# Interface mutations in a minibinder against an anti-sigma factor antagonist

A helical phenylalanine, followed by a valine and a short loop, marked the binding site on the target, an anti-sigma factor antagonist from Streptomycetaceae. Variants of a 77-residue minibinder were ranked against this site, each relative to the best design so far. All structures were computer models, and effects on binding were predicted from them rather than measured.

Target sequence: MIDVSTRQPVRERSVGPYTVVELHGEIDMLSAPTVTARLDVLTSAGQPLLVLDLRPVTFIDCGGLGVLCRVRRRTLRRGGKLRLVVDGHRIPRILRFVGLNRAFDLYATLPDALH

Starting binder: SPPSPEDLKEIFEYHKLLFEDMLDEMEKRGKTDSEGYKDVFKVYEGMKAAYEAGTLDVKKLREAFNELLQEFLDEYM

Predicted structure:
Amino acid sequence: MIDVSTRQPVRERSVGPYTVVELHGEIDMLSAPTVTARLDVLTSAGQPLLVLDLRPVTFIDCGGLGVLCRVRRRTLRRGGKLRLVVDGHRIPRILRFVGLNRAFDLYATLPDALH
Amino acid sequence: SPPSPEDLKEIFEYHKLLFEDMLDEMEKRGKTDSEGYKDVFKVYEGMKAAYEAGTLDVKKLREAFNELLQEFLDEYM
């Protein structure tokens, strides 16, 4: 078993009914399995109410896009909600380039995503 | 409205990066003879040819890429 405590790309906390998941650094083919494992737990029961805070993310490739698509699919299958916090234009532009810009609810700040 | 030449270049370059990521991962896993590899490679080569010819259809590119990405994720992620 790999010790995930040395991979601080994912931090979770509860805020009201939502679980806020903060992603850091590069979300890529190498880190995607670890991030996916954490998000799979959060989407395995109930009606997940998730906010993914992507502001600390510095790089995303097809692995990272895969993480987003998977968590979206799993959340919606259970009747939950998924919101993304992004600052600036980088992540929204990447989503637009690949044709996924309308697949996600995007918010500029964490308070906006929680209301 | 159609993308500007600058937008089209950015769309092309970002998809090219993502296709190359998928191909590279499959190559590292020894999957170059698989149907998935052949499918990704064919669309990747077609995209490059269409871009150079000025005939790249962005809607069709996005549809093909998203289907291939989903299949890739189901197999490898």
């Amino acid at each position: 078993m790999i010790d995930v405590s040395t991979r601080q790309p994912v931090r979770e906390r509860s805020v009201g009914p939502y679980t806020v998941v903060e992603l850091h650094g590069e979300i890529d083919m190498l880190s995607a399995p670890t991030v996916t494992a954490r998000l799979d737990v959060l989407t395995s029961a109930g009606q997940p109410l998730l906010v993914l805070d992507l502001r600390p993310v510095t790089f995303i490739d097809c692995g990272g896009l895969g993480v987003l698509c998977r968590v979206r699919r799993r959340t919606l299958r259970r009747g939950g909600k998924l919101r993304l916090v992004v600052d600036g234009h980088r992540i929204p532009r990447i989503l637009r380039f690949v044709g996924l810009n309308r697949a996600f609810d995007l918010y500029a700040t964490l308070p906006d995503a929680l209301h | 409205s159609p993308p500007s030449p600058e937008d089209l270049k950015e769309i092309f370059e970002y998809h090219k990066l993502l296709f190359e990521d998928m191909l590279d991962e499959m190559e590292k896993r020894g999957k170059t003879d698989s149907e998935g590899y052949k499918d990704v490679f064919k669309v990747y080569e077609g995209m490059k040819a269409a871009y150079e010819a000025g005939t790249l259809d962005v809607k069709k590119l996005r549809e093909a890429f998203n289907e291939l990405l989903q299949e890739f994720l189901d197999e490898y992620m």

On binder helix 1, E10, I11, Y14 and H15 gathered around the target's F97 and V98, while L18, D21 and E25 extended toward its D61, C62 and M29. Binder helix 3 ran from the target's R96–G99 segment toward its G66 and R73.

## The polar contacts of helices 1 and 3

In step 1, E10M+D21Y greatly weakened the predicted interaction. Binder E10 had rested against target F97, and binder D21 had touched target C62 close to the like-charged D61. The variant could not be placed reliably, so the loss could not be traced to either mutation. Neither was kept.

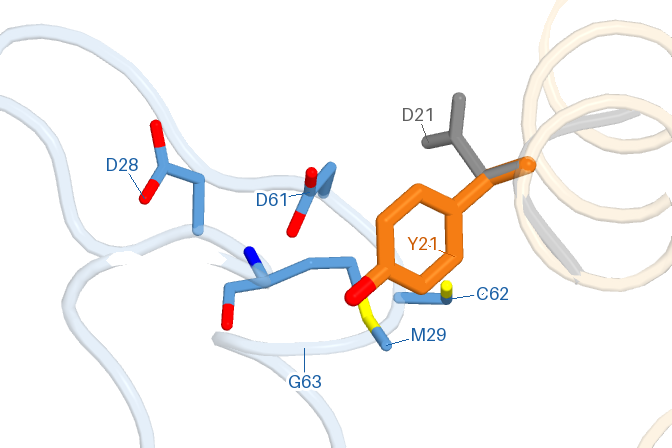
D21Y overlaid on the starting pose near target M29, D61 and C62, with the old side chain gray, the new one orange and target residues blue. Here and below, any dashes link polar atoms that lie close in one sampled model; the text counts only contacts that most of the models share.

The effect of E25D+Q70M in step 2 was to weaken predicted binding. Binder E25 had lain against target M29, and binder Q70 had hydrogen-bonded to target R73. Aspartate has less reach and methionine is a poor hydrogen-bond partner, but with the variant's placement uncertain, neither explanation could be checked. The starting design remained in place.

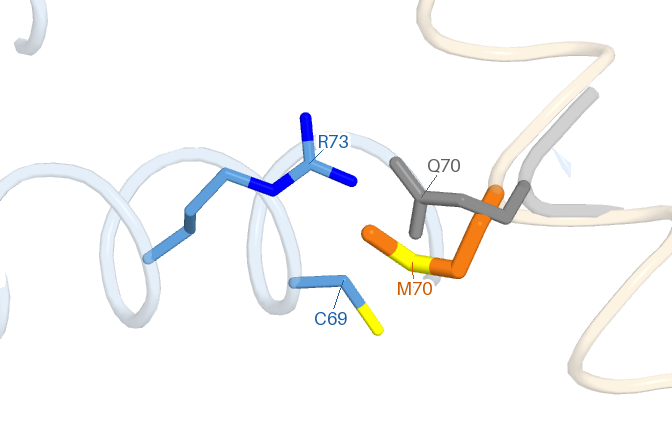
Q70M with target C69 and R73.

For R62Q in step 3, predicted binding moved sharply upward. Like the arginine, glutamine hydrogen-bonded to the backbone of target R96 and F97 and touched V98 and G99, but it also packed against F97. Binder D7 gained a salt bridge to target R93, binder L17 met target F59, and binder D21 bonded to the backbone of target C62, while contacts with target R73 and A32 lapsed. A neutral amide probably suited the neighbourhood of target R93 and R96 better than another positive charge. R62Q was carried forward.

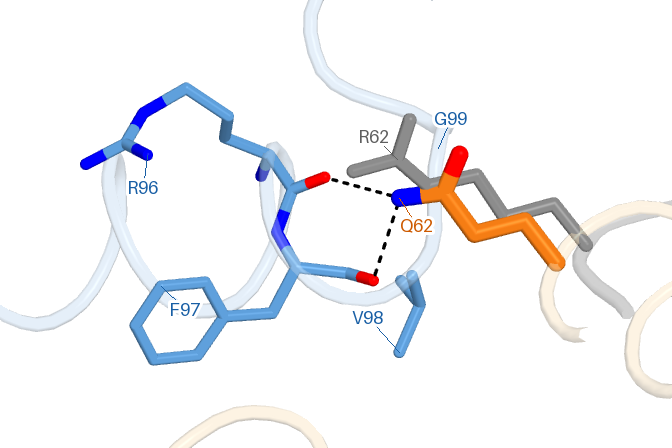
R62Q with target R96, F97, V98 and G99.

## The nonpolar face from target F59 to V98

In step 4, L17R weakened the modelled interaction. Arginine still lay against target F59, but binder Q62 lost its packing against target F97, binder L69 left target L65, and binder D21 lost its hydrogen bond. A charged side chain may have seated less well than leucine on the aromatic ring. Leucine was retained.

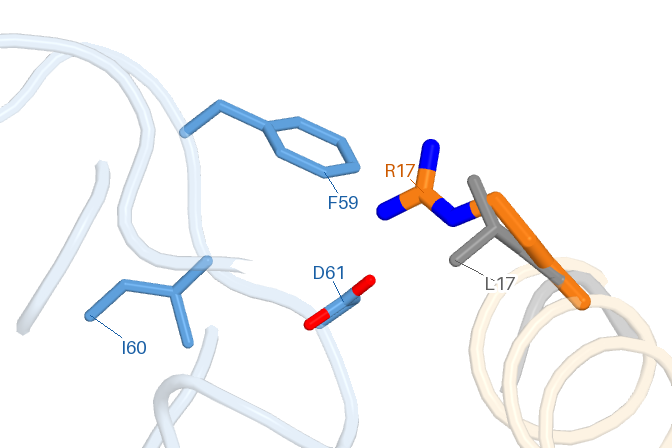
L17R with target F59, I60 and D61.

What L69V did in step 5 was reduce predicted binding. The binder's leucine had spanned target C62 and L65, whereas valine reached only C62. Binder L18 also lost target L65, although binder F65 gained target C62. Leucine's extra length apparently helped cover this patch, and the mutation was dropped.

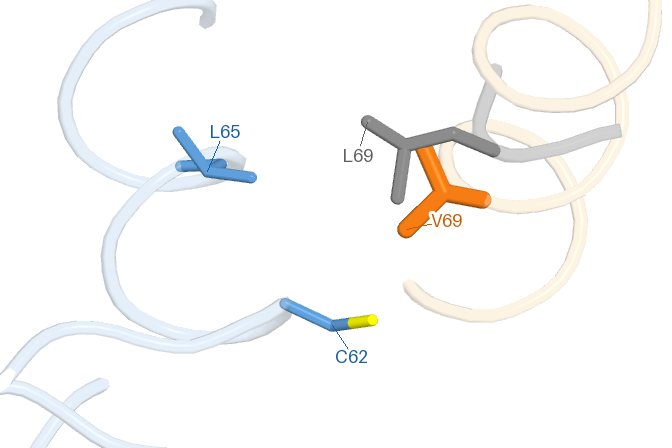
L69V with target C62 and L65.

With H15V in step 6, predicted affinity fell steeply. Histidine had rested on target V98, and valine touched F97 instead. Helix 3 gained contacts nearby, but along helix 1, E10, Y14 and L18 lost their packing against target F97, V98 and L65, respectively. The short, branched side chain may have changed how that helix sat. Histidine stayed.

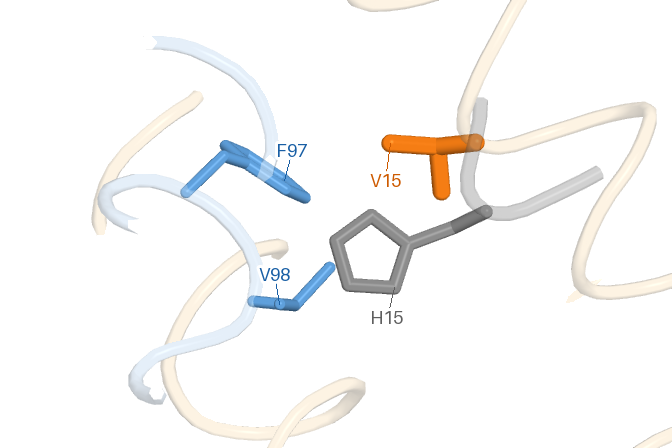
H15V with target F97 and V98.

In step 7, L73M left the predicted interaction about the same. Methionine kept the contact with target G66 and extended to target C69. Among other shifts, binder D74 formed a salt bridge with target R73, and binder D21 lost its hydrogen bond. The added contacts brought no clear benefit, and the mutation was not adopted.

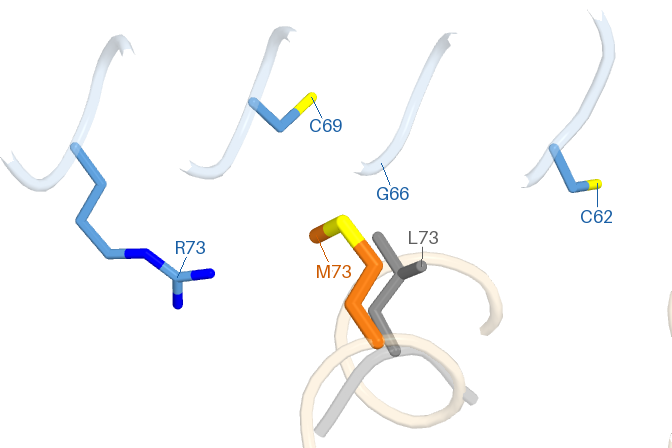
L73M with target C62, G66, C69 and R73.

## The target's R93–L100 segment and the patch around D61

The effect of Q62M in step 8 was to weaken predicted binding severely. Glutamine had hydrogen-bonded to the backbone of target R96 and F97, which a methionine side chain cannot do. That was a plausible cause, although the model gave no dependable placement for the variant. Glutamine was retained.

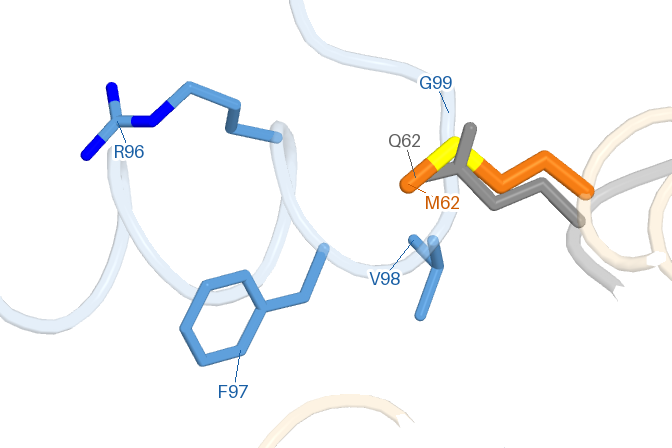
Q62M with target R96, F97, V98 and G99.

For H15W in step 9, predicted binding went sharply downward. Tryptophan kept the contact with target V98 and added F97, but binder L69 separated from target C62 and L65, and binder D21 lost its hydrogen bond. The large ring system may have propped the neighbouring surfaces apart. The variant was set aside.

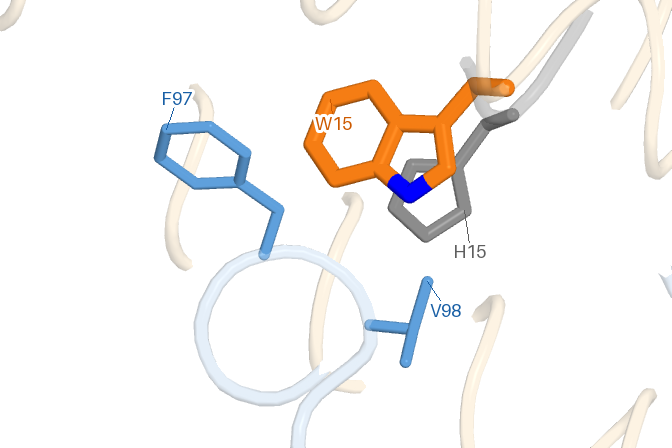
H15W with target F97 and V98.

In step 10, D7E strengthened the predicted interaction. Aspartate had formed a salt bridge with target R93, whereas glutamate paired with both R93 and R96 and lay against F97. Binder Y14 also gained contact with target F97, while the hydrogen bond from binder D21 disappeared. The extra methylene probably brought the negative charge within better reach of the arginines. D7E joined R62Q in the best design so far.

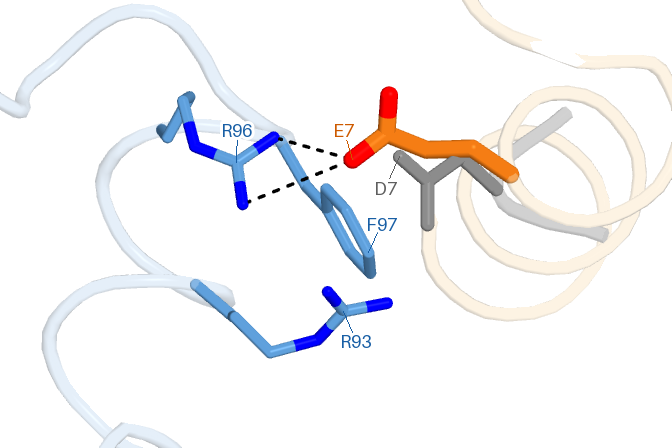
D7E with target R93, R96 and F97.

What D21V did in step 11 was leave predicted binding essentially as it was. Aspartate had sat against the like-charged target D61, and valine instead touched target M29 and C62. The contacts did not explain why this seemingly favourable exchange gave no gain. The best design so far was unchanged.

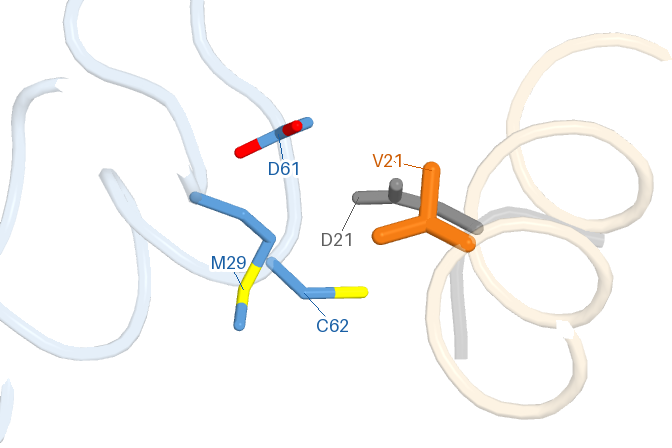
D21V with target M29, D61 and C62.

With Q62S in step 12, computed affinity dropped steeply. Serine hydrogen-bonded to the backbone of target G99, but gave up glutamine's packing and its bonds to target R96 and F97. Binder H15 gained a backbone bond to target F97, while binder N66 lost its bond to target V98. Serine was probably too short to fill glutamine's place, and it was not kept.

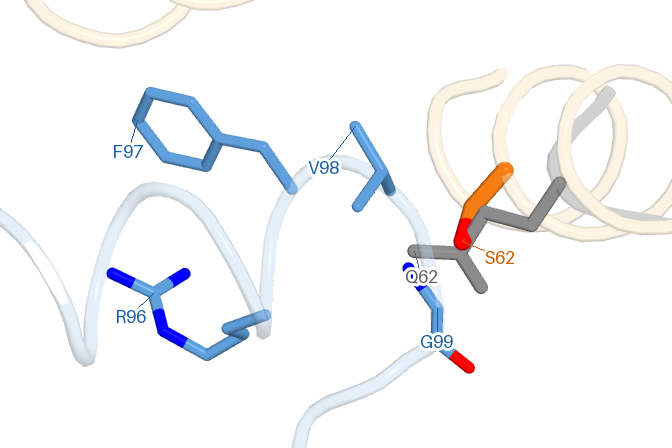
Q62S with target R96, F97, V98 and G99.

In step 13, D21V+N66L strengthened the modelled interaction. Binder V21 touched target M29, D61 and C62 without the earlier charge repulsion. At binder position 66, a hydrogen bond to the backbone of target V98 gave way to packing against G99 and L100. Because D21V alone had been neutral in the same background, the gain appeared to require the leucine, either by itself or together with the valine. Both mutations were carried forward.

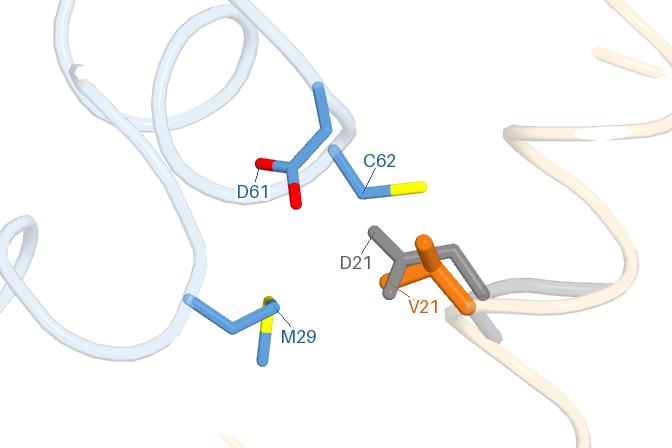
D21V in the double mutant, with target M29, D61 and C62.

## The contact face of helix 1

The effect of H15F in step 14 was to leave predicted binding about level. Phenylalanine added target F97 to histidine's contact with V98, while binder V21 lost target D61 and binder L69 lost target L65. Taken with the earlier valine and tryptophan variants, this suggested that a single flat ring suited the space. Histidine was retained.

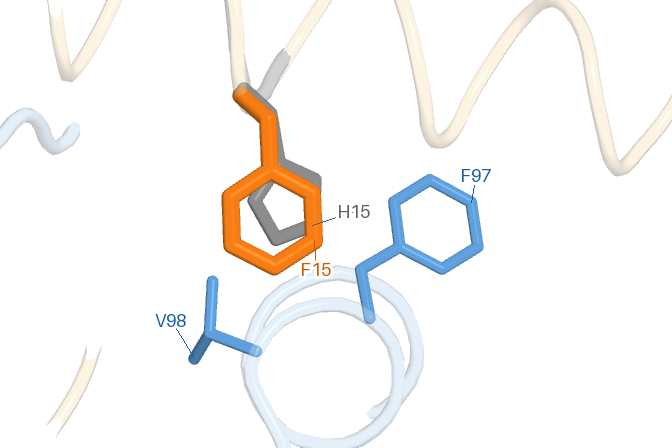
H15F with target F97 and V98.

For V21Y in step 15, predicted binding moved far downward. Tyrosine still touched target M29 and C62 but no longer D61, and binder L18 and E25 lost target L65 and M29, respectively. Its bulk probably displaced these neighbours, which may also have mattered in step 1. Valine stayed.

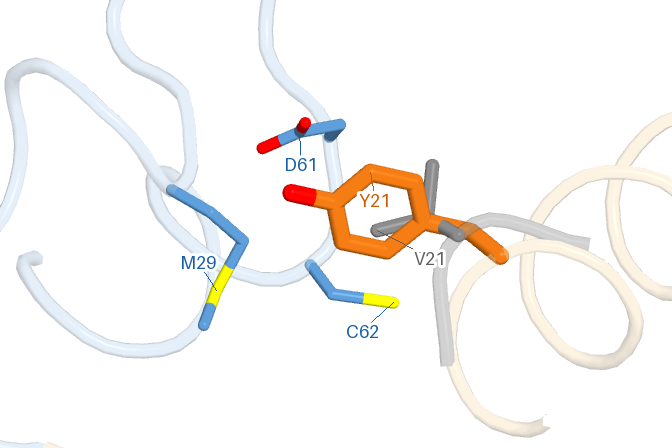
V21Y with target M29, D61 and C62.

In step 16, E10R left the predicted interaction largely unchanged. A salt bridge with target R93 was replaced by a close approach of like charges, while packing against target F97 persisted. The contacts did not account for this tolerance, though the packing may have mattered more than the charge. The mutation was not adopted.

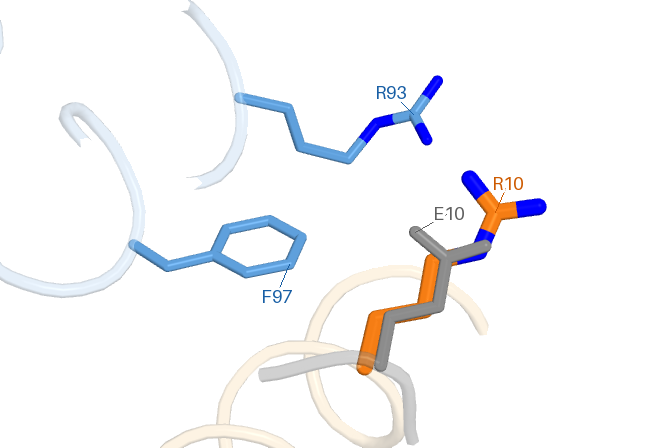
E10R with target R93 and F97.

## The interface as a whole

The best design overall was that of step 13, D7E+D21V+R62Q+N66L. It was predicted to bind far better than the starting design, and its interface was modelled with confidence.

Final binder: SPPSPEELKEIFEYHKLLFEVMLDEMEKRGKTDSEGYKDVFKVYEGMKAAYEAGTLDVKKLQEAFLELLQEFLDEYM

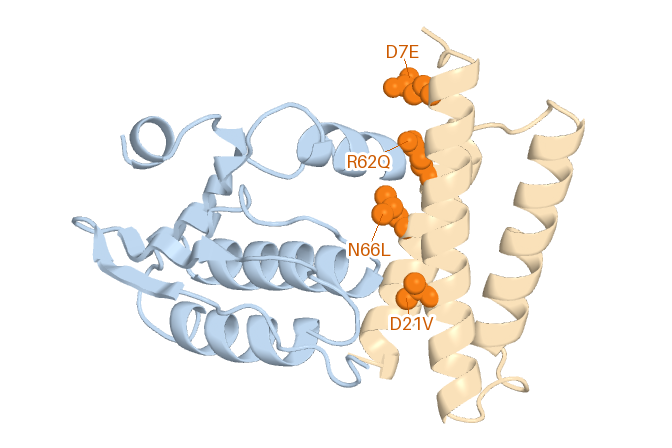
The final complex, with the target pale blue, the binder pale orange and the side chains that differ from the start as orange spheres.

Around target F97, the predictions favoured glutamine at binder position 62, neutral and long enough to hydrogen-bond to the target backbone, and a single ring, histidine or phenylalanine, at position 15. They preferred glutamate at position 7, which in the final model paired with target R96 while binder E10 paired with R93. Across the nonpolar surface, they favoured leucine at binder positions 17 and 69, facing target F59 and L65, and leucine at 66 against target L100, tested only alongside valine at 21. Binder I11, Y14, L18 and F65 also lined the interface but were never varied, while positions 10 and 73 tolerated arginine and methionine, respectively. On the binder, the predictions argued against arginine, methionine or serine at 62, valine or tryptophan at 15, arginine at 17, valine at 69 and tyrosine at 21.